# Mutating a minibinder against Arabidopsis prolyl 4-hydroxylase 1

A tryptophan, with its broad indole ring, marks one end of the site, on a β-strand in the Fe2OG dioxygenase domain of prolyl 4-hydroxylase 1 from Arabidopsis thaliana. A 93-residue minibinder was modelled against this domain and then mutated. Every structure and every effect on binding described here came from a prediction of the interface, and none was measured.

Target sequence: NGELIQVLRYEPQQFYKPHHDYFADTFNLKRGGQRVATMLMYLTDDVEGGETYFPLAGDGDCTCGGKIMKGISVKPTKGDAVLFWSMGLDGQSDPRSIHGGCEVLSGEKWSATKWMRQ

Starting binder: GNIYIFRLSAEQFAAIVLELAQEAYEQDDDDRLERFAELVRSYLRDEEEFSEEVVRLAEELLDLVRRMGDEDLRELADATLDAIAEARAERQQ

Predicted complex (target, then binder):
Amino acid sequence: NGELIQVLRYEPQQFYKPHHDYFADTFNLKRGGQRVATMLMYLTDDVEGGETYFPLAGDGDCTCGGKIMKGISVKPTKGDAVLFWSMGLDGQSDPRSIHGGCEVLSGEKWSATKWMRQ
Amino acid sequence: GNIYIFRLSAEQFAAIVLELAQEAYEQDDDDRLERFAELVRSYLRDEEEFSEEVVRLAEELLDLVRRMGDEDLRELADATLDAIAEARAERQQ
């Protein structure tokens, strides 16, 4: 049971603050259940910046939009995908899946996201 | 951890872009449809091998481009199909 694939396009200077895919509202839960996992797929290359940043998934250093940050970041590479679980083993939200889109410094980032529900 | 990074197969990538193209077609969004045709062409140009499934998916997408009725989009679709056919013929020699 899944949602339609959503395409996102980021131009230079655009970013997306860290957020959680796990639903907190009853409206979305009634429409198809809780989000369990997210598949994020990178559709373009020739992008500087634009990493996918997980601030709570690690405590090492990573690069996010030209800045050094604590956490894990994934560099967009055309044809790569990131799969992560928003629901933990106890059925509750997993804060390690909190993520954002780092600032795009040059190029055009296209990504496709598919959310998987219970 | 709970985060996995992996390379999509050409079949998976083509299937995703085809799904996006179908939505663009249903919405009469020829700009996005053209962009998705270009993305598939660019991706396949970078790949060294094509499966029959990837070709089938690409052909389905390019058929949507042709049905939009725009002569420029038809030329893009035809050129892309020719490039795929040439790449396959070279690899089979």
């Amino acid at each position: 049971n899944g949602e339609l694939i959503q395409v996102l396009r980021y131009e230079p200077q655009q970013f997306y603050k860290p957020h959680h895919d796990y639903f907190a509202d009853t409206f979305n839960l009634k429409r198809g259940g809780q989000r369990v996992a997210t598949m994020l797929m990178y559709l373009t290359d020739d992008v500087e910046g634009g990493e996918t940043y997980f601030p709570l998934a690690g405590d090492g250093d990573c690069t996010c939009g030209g800045k050094i940050m604590k956490g894990i970041s994934v560099k967009p590479t055309k044809g790569d995908a990131v799969l992560f679980w928003s629901m933990g083993l106890d059925g509750q939200s997993d804060p390690r899946s909190i993520h954002g889109g780092c600032e795009v410094l040059s190029g055009e980032k296209w990504s496709a996201t598919k959310w998987m529900r219970q | 951890g709970n985060i996995y990074i992996f390379r999509l197969s050409a079949e998976q990538f083509a299937a995703i872009v085809l799904e996006l193209a179908q939505e663009a077609y249903e919405q009469d969004d020829d700009d996005r449809l053209e962009r998705f045709a270009e993305l598939v062409r660019s991706y396949l140009r970078d790949e060294e091998e094509f499966s029959e499934e990837v070709v089938r998916l690409a052909e389905e997408l390019l058929d949507l481009v042709r049905r939009m009725g725009d002569e420029d989009l038809r030329e893009l679709a035809d050129a892309t199909l020719d490039a795929i056919a040439e790449a396959r013929a070279e690899r089979q020699q």

That tryptophan was the target's W85. The binder's first strand ran past it and paired, backbone to backbone, with target L83, A81 and G79, while its first two helices reached target I5, V7, L43, K78 and W110. Each mutant was compared with the template, meaning the best design up to that point. All mutations are in the binder.

## A14G

A14, in the first helix, had no steady contact with the target. Replacing it with glycine was predicted to be tolerated, with no real change, and the template stayed as it was. The glycine made no steady contact either, so the lost methyl group probably mattered little to the interface.

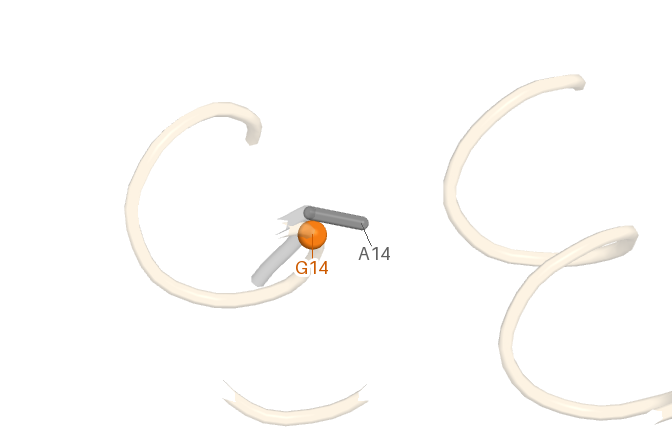
The A14G site, with no target residue near enough to draw; in the close-ups, old side chains are gray, new ones orange and target residues blue. Dashes in these pictures mark polar contacts in a single prediction; the text counts only contacts that most of the models share.

## N2Y, I3F, F13N and R35W

Binder N2, just ahead of the strand, hydrogen-bonded to target D94 and the W85 backbone and lay against R96. I3 touched target F54 and F84, F13 in the first helix covered L43, K78 and G79, and R35 in the second helix bridged to E108 beside W110.

The calculation disfavored this mutant, and it was dropped. It could not be placed reliably on the target. Losing polar partners at positions 2 and 35, crowding position 3 and removing the ring at 13 were all plausible causes, but could not be separated.

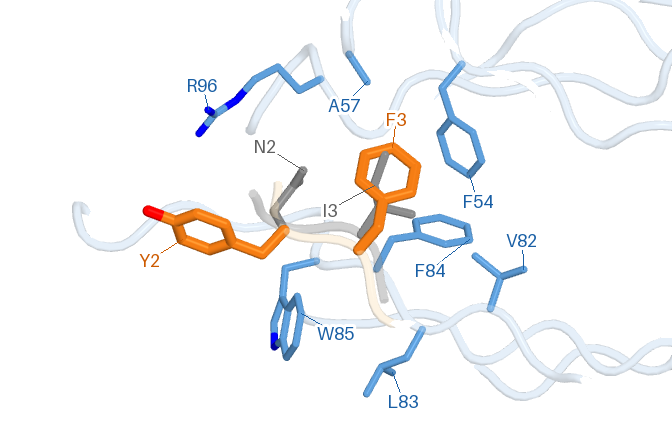
I3F and N2Y, with target F54, F84, W85, D94's neighbor R96 and nearby strand residues.

## Y4I

Y4 sat in the binder's strand, its backbone bonded to target L83 and its ring against W85. With isoleucine there, the binder was predicted to bind more tightly, and this mutant became the template.

I4 kept both interactions, while neighboring I3 lost touch with target F84, so the contacts did not explain the gain. Tyrosine may simply have been bulkier than the space beside the tryptophan suited.

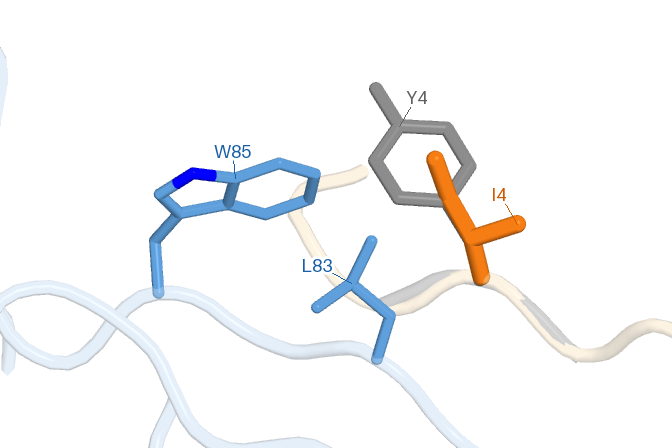
Y4I beside target L83 and W85.

## I5T, R7L, L8I and E19R

In the binder's strand, I5 touched target V74, and R7 lay over G79, formed a salt bridge with D80 and bonded to the K78 backbone. L8, in the following loop, nestled among target M41, G79 and A81 and paired with the G79 backbone. E19, in the first helix, rested on the target's I5.

Together the mutations were predicted to be severely damaging and were discarded. No trustworthy bound arrangement emerged. Leucine cannot supply arginine's charge or side-chain hydrogen bonds, which made R7L a reasonable suspect, though it was never tested alone.

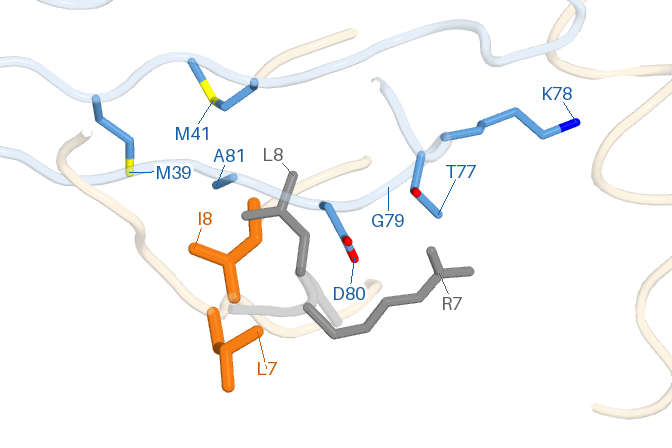
L8I and R7L laid onto the earlier design's pose, with target M39, M41 and T77 through A81.

## I3F, L8S, F13Y and E19L

Binder I3 now touched only target F54. L8 sat against M41, G79 and A81, F13 against L43, K78 and G79, and E19 against the target's I5.

This mutant was predicted to bind more weakly and was set aside. Its position on the target was uncertain. Serine would remove much of the hydrophobic surface at position 8, and tyrosine would add a hydroxyl that might need a partner, but no single mutation could be blamed.

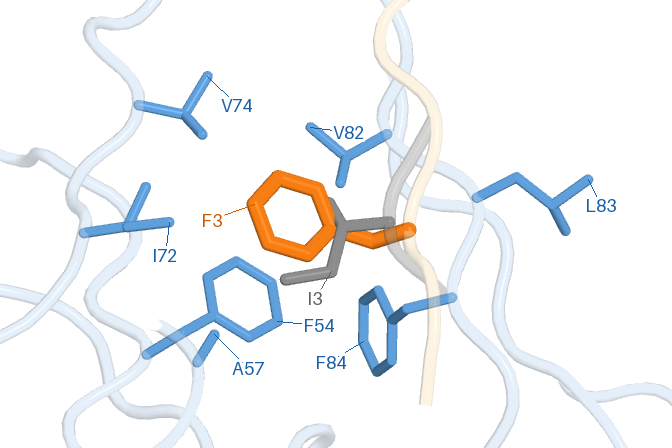
I3F among target F54, V74, F84 and their neighbors.

## R32F

Binder R32, in the second helix, only grazed target V7. Phenylalanine in its place was disfavored by the calculation, so the arginine stayed.

The complex no longer had a well-defined arrangement, which the loss of so marginal a contact hardly explained. The arginine's charge or polarity may have mattered at the rim of the interface, or within the binder itself.

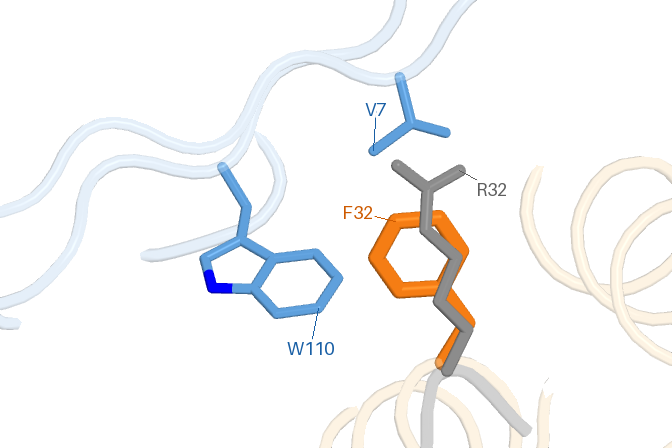
R32F near target V7 and W110.

## F6I

F6, in the binder's strand, leaned on target M39 and A81 and shared a backbone hydrogen bond with A81. The calculation neither favored nor disfavored isoleucine, and the template was retained.

I6 kept the backbone bond and traded the ring's contacts for one with target L83, while binder I5 came to touch D80. One hydrophobic contact apparently served about as well as another.

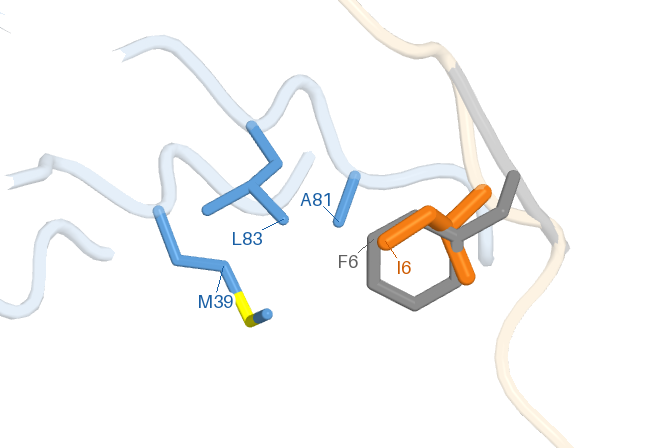
F6I with target M39, A81 and L83.

## I3M, F6Q, R7W and L20K

Binder I3 touched target F54, F6 touched M39 and A81, and R7 engaged K78, G79 and D80. L20, in the first helix, lay across the target's I5 and V7.

Predicted binding was far weaker, and the mutant was abandoned. It had no dependable placement. Glutamine and lysine put polar groups on hydrophobic patches, and tryptophan removed the charge facing D80; any of these could have contributed.

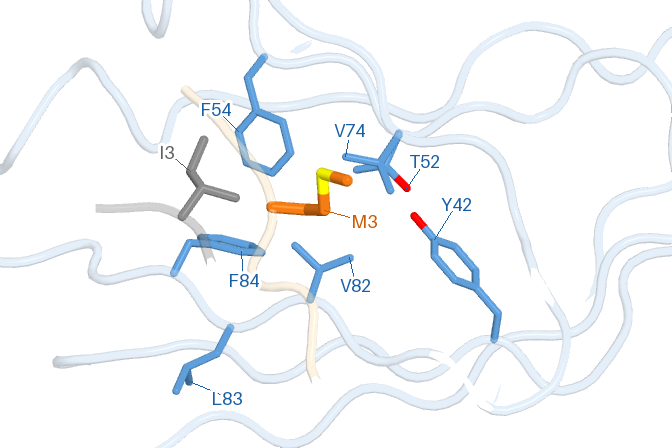
I3M laid onto the earlier design's pose, with target Y42, F54, V74, F84 and nearby residues.

## N2A, I3F, L8I and L39Q

Binder N2 bonded to target D94 and the W85 backbone, I3 met F54, and L8 sat by M41, G79 and A81. L39, in the second helix, contacted target L43.

The calculation strongly disfavored the combination, which was not kept. The bound position was again unresolved. Alanine lacks asparagine's hydrogen-bonding amide, and glutamine is a poor match for a leucine surface. I3F had now appeared in three disfavored mutants, but always in company, so its own effect remained unknown.

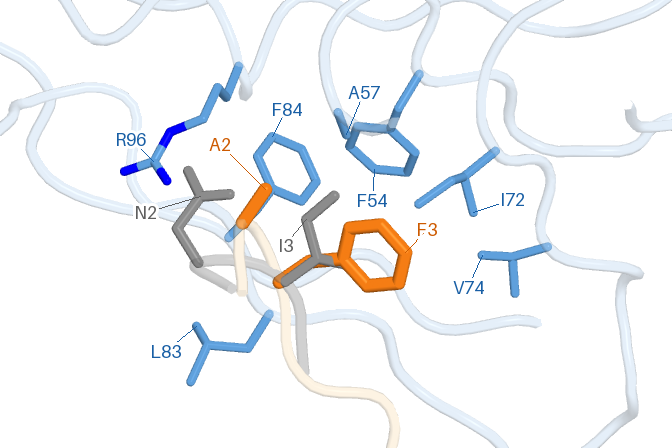
I3F and N2A, with target F54, V74, F84, R96 and neighboring residues.

## L39I

Here binder L39, which rested on target L43, was changed alone to its isomer. The mutation was predicted to be highly advantageous and was carried forward with Y4I as the new template.

I39 still touched L43 and also reached target T44. Isoleucine branches closer to the backbone than leucine, and that shape probably fitted this target loop better while keeping the contact hydrophobic.

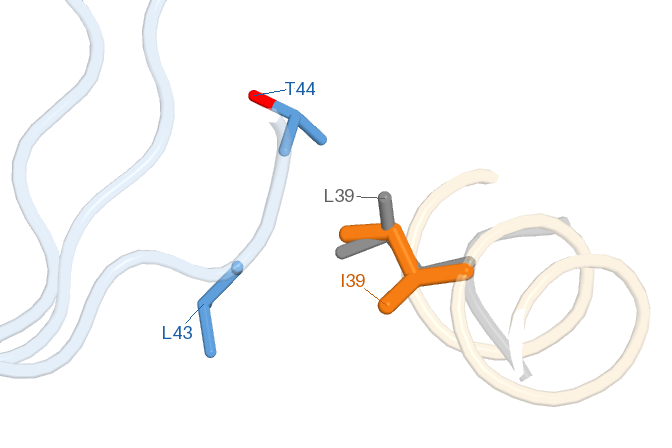
L39I against target L43 and T44.

## F6I with I39 present

Binder F6 still lay against target M39 and A81. Isoleucine was once more predicted to be tolerated, without gain, and was not adopted.

As before, the backbone bond to A81 survived, the side chain turned to target L83, and binder I5 picked up D80. The change in the second helix seemed to have little bearing on this position.

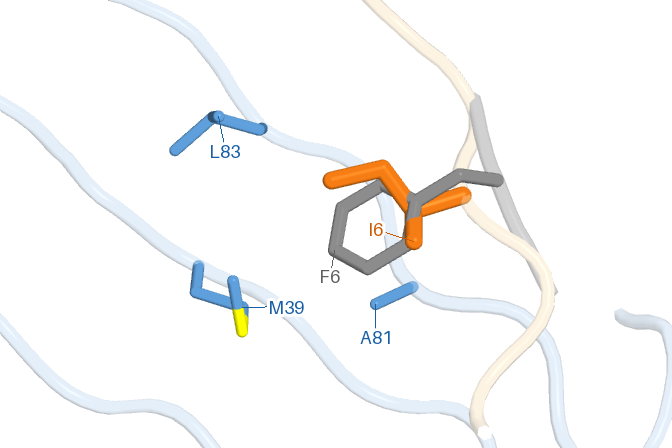
F6I beside target M39, A81 and L83.

## A10P

Binder A10, early in the first helix, made no lasting contact with the target. Proline left predicted binding about the same, and the template stood.

P10 also stayed clear of the target, although binder I5 gained a contact with target V82. Proline is often accommodated in a helix's first turn, where its missing amide hydrogen is not needed.

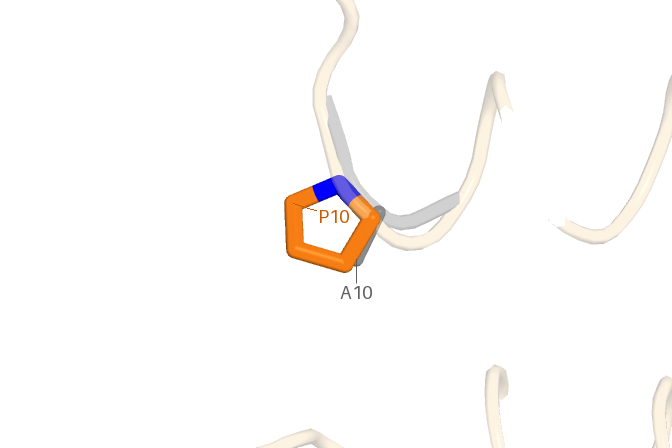
The A10P site, with no target residue close enough to draw.

## I5K, I16V, E23Q and R35K

Binder I5 touched target V74. In the first helix, I16 rested on target M41 and E23 just brushed the target's I5; in the second, R35 lay on W110.

The calculation favored this mutant, and all four mutations entered the template. K5 kept the V74 contact and added a salt bridge to D80, using both its aliphatic stem and its charged tip. V16 touched target I5 as well as M41, Q23 hydrogen-bonded to the target's I5 backbone, and K35 remained on W110. The new polar interactions were plausible sources of the gain, but no mutation could be credited individually.

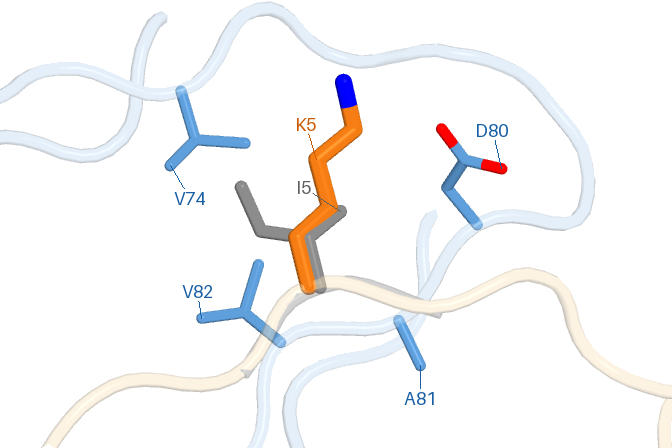
I5K with target V74, D80, A81 and V82.

## F6I with K5 present

Binder F6, now next to a lysine, still contacted target M39 and A81. Isoleucine was predicted to bind neither more tightly nor more weakly, so phenylalanine remained.

I6 touched target M39 and L83 and kept the A81 backbone bond, but binder K5 lost its salt bridge to D80. That this carried no evident cost suggested the bridge was not essential, or that the altered packing compensated.

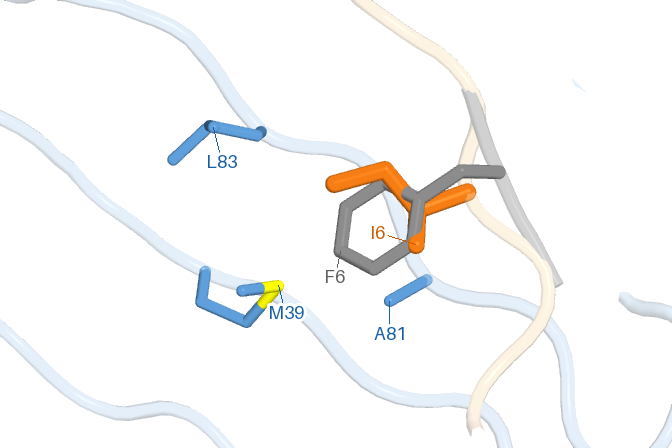
F6I among target M39, A81 and L83.

## A85P

The binder's A85, in its fourth helix, had no steady target contact. Proline there was predicted to be tolerated but brought no advantage, and was left out. P85 made no steady contact either. Proline can disrupt a helix, so an unchanged interface said little about the binder's stability.

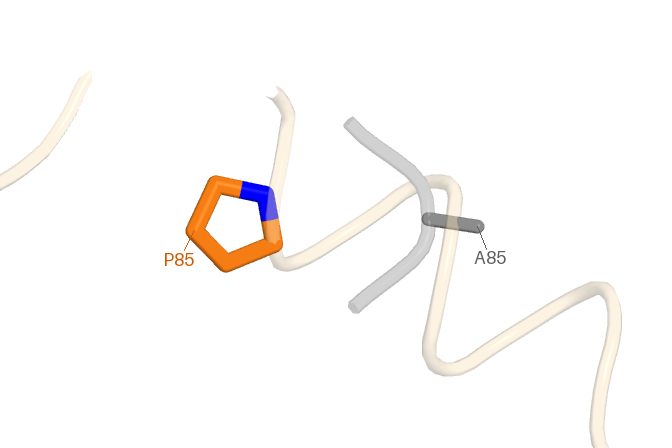
The A85P site, with the old binder laid onto the new pose and no target residue near enough to draw.

## A15S

Binder A15, in the first helix, did not steadily touch the target. The calculation was indifferent to serine, and the template was unchanged. The added hydroxyl found no lasting target partner, consistent with a position outside the interface.

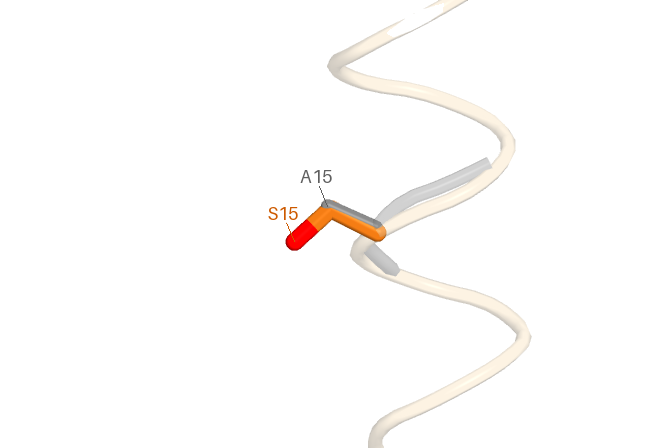
The A15S site, with no target residue within drawing distance.

## F6M

Binder F6, against target M39 and A81, was replaced with flexible methionine. Predicted binding hardly moved, and the mutation was not retained.

M6 preserved those contacts and the A81 backbone bond, and extended to target L83. With phenylalanine, isoleucine and methionine all comparable, this patch appeared to accept varied hydrophobic shapes.

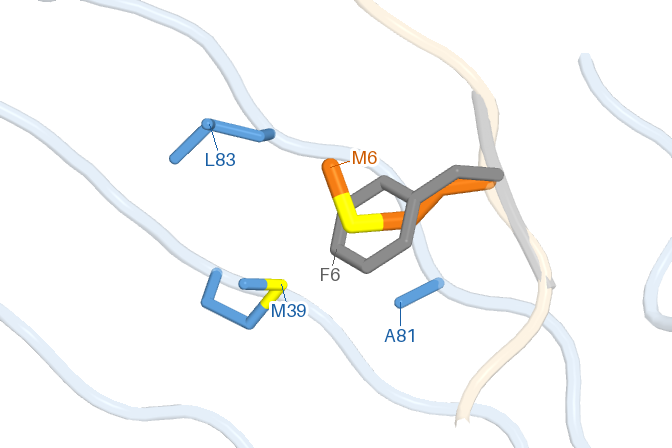
F6M with target M39, A81 and L83.

## I4K

Binder I4 paired with the backbone of target L83 and touched W85. Lysine was predicted to be tolerated, with no net change, and isoleucine stayed.

K4 held the backbone bond but lost the W85 contact. That side-chain contact therefore seemed dispensable here, and the earlier Y4I gain may have owed more to removing tyrosine than to adding isoleucine.

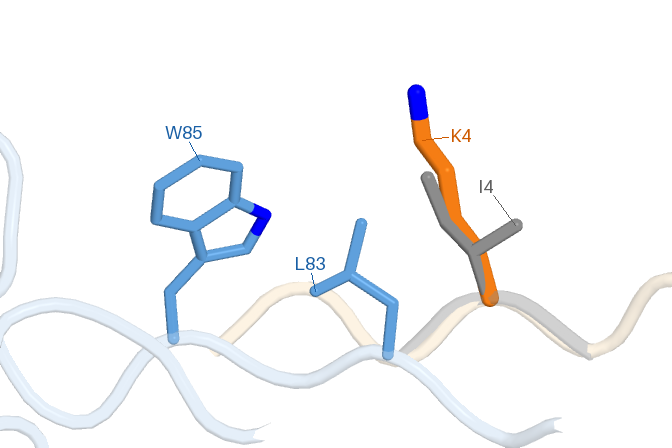
I4K next to target L83 and W85.

## R32V

Binder R32, which made only glancing contact with target V7, was shortened to valine. This mutant was predicted to bind more weakly and was rejected.

V32 touched target W110, while binder V16 lost its contact with the target's I5. Both a large and a small hydrophobic residue had now been disfavored at position 32, suggesting that arginine offered something, perhaps charge or solvation, that its direct contacts did not reveal.

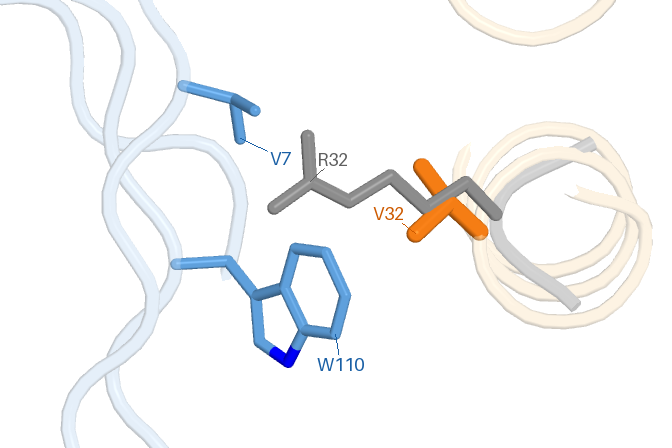
R32V near target V7 and W110.

## What this target wants from a binder

The best design combined Y4I, L39I, I5K, I16V, E23Q and R35K. It had a confidently modelled interface and was predicted to bind far more tightly than the starting binder.

Final binder: GNIIKFRLSAEQFAAVVLELAQQAYEQDDDDRLEKFAEIVRSYLRDEEEFSEEVVRLAEELLDLVRRMGDEDLRELADATLDAIAEARAERQQ

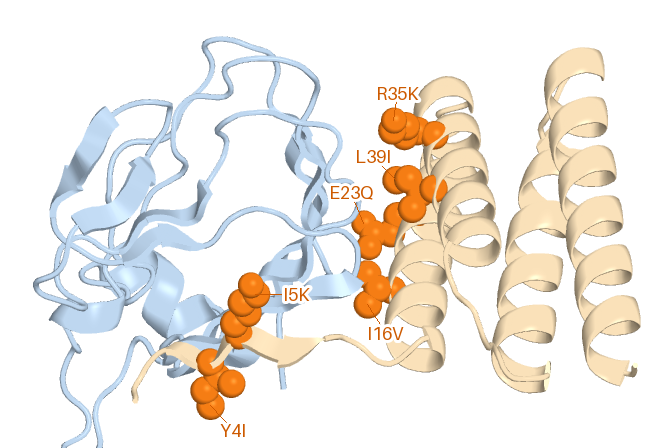
The whole final complex, with the target pale blue, the binder pale orange and side chains that differ from the start as orange spheres.

The predictions favored a binder whose backbone at positions 4, 6 and 8 paired with target L83, A81 and G79. Isoleucine or lysine served at position 4, with isoleucine preferred to tyrosine, and several hydrophobic residues served at 6. The favored design also offered N2 to target D94 and W85, I3 to F54 and F84, K5 and R7 to D80, and L8 to M41, although these were only ever changed in groups.

From the helices, the clearest preference was for isoleucine at binder position 39, against target L43 and T44. Hydrophobic F13, V16, L20 and F36 covered target L43, M41, I5, V7 and W110, with K35 also on W110. Q23 bonded to the target's I5 backbone, and S42 and D46 supplied a hydrogen bond and a salt bridge to target K78.

The predictions argued against hydrophobic replacements for binder R32, and against changing several contact residues at once in ways that stripped away polar partners or put polar groups on hydrophobic patches. The mutations tried at binder positions 10, 14, 15 and 85, which had no steady target contact, offered no predicted benefit.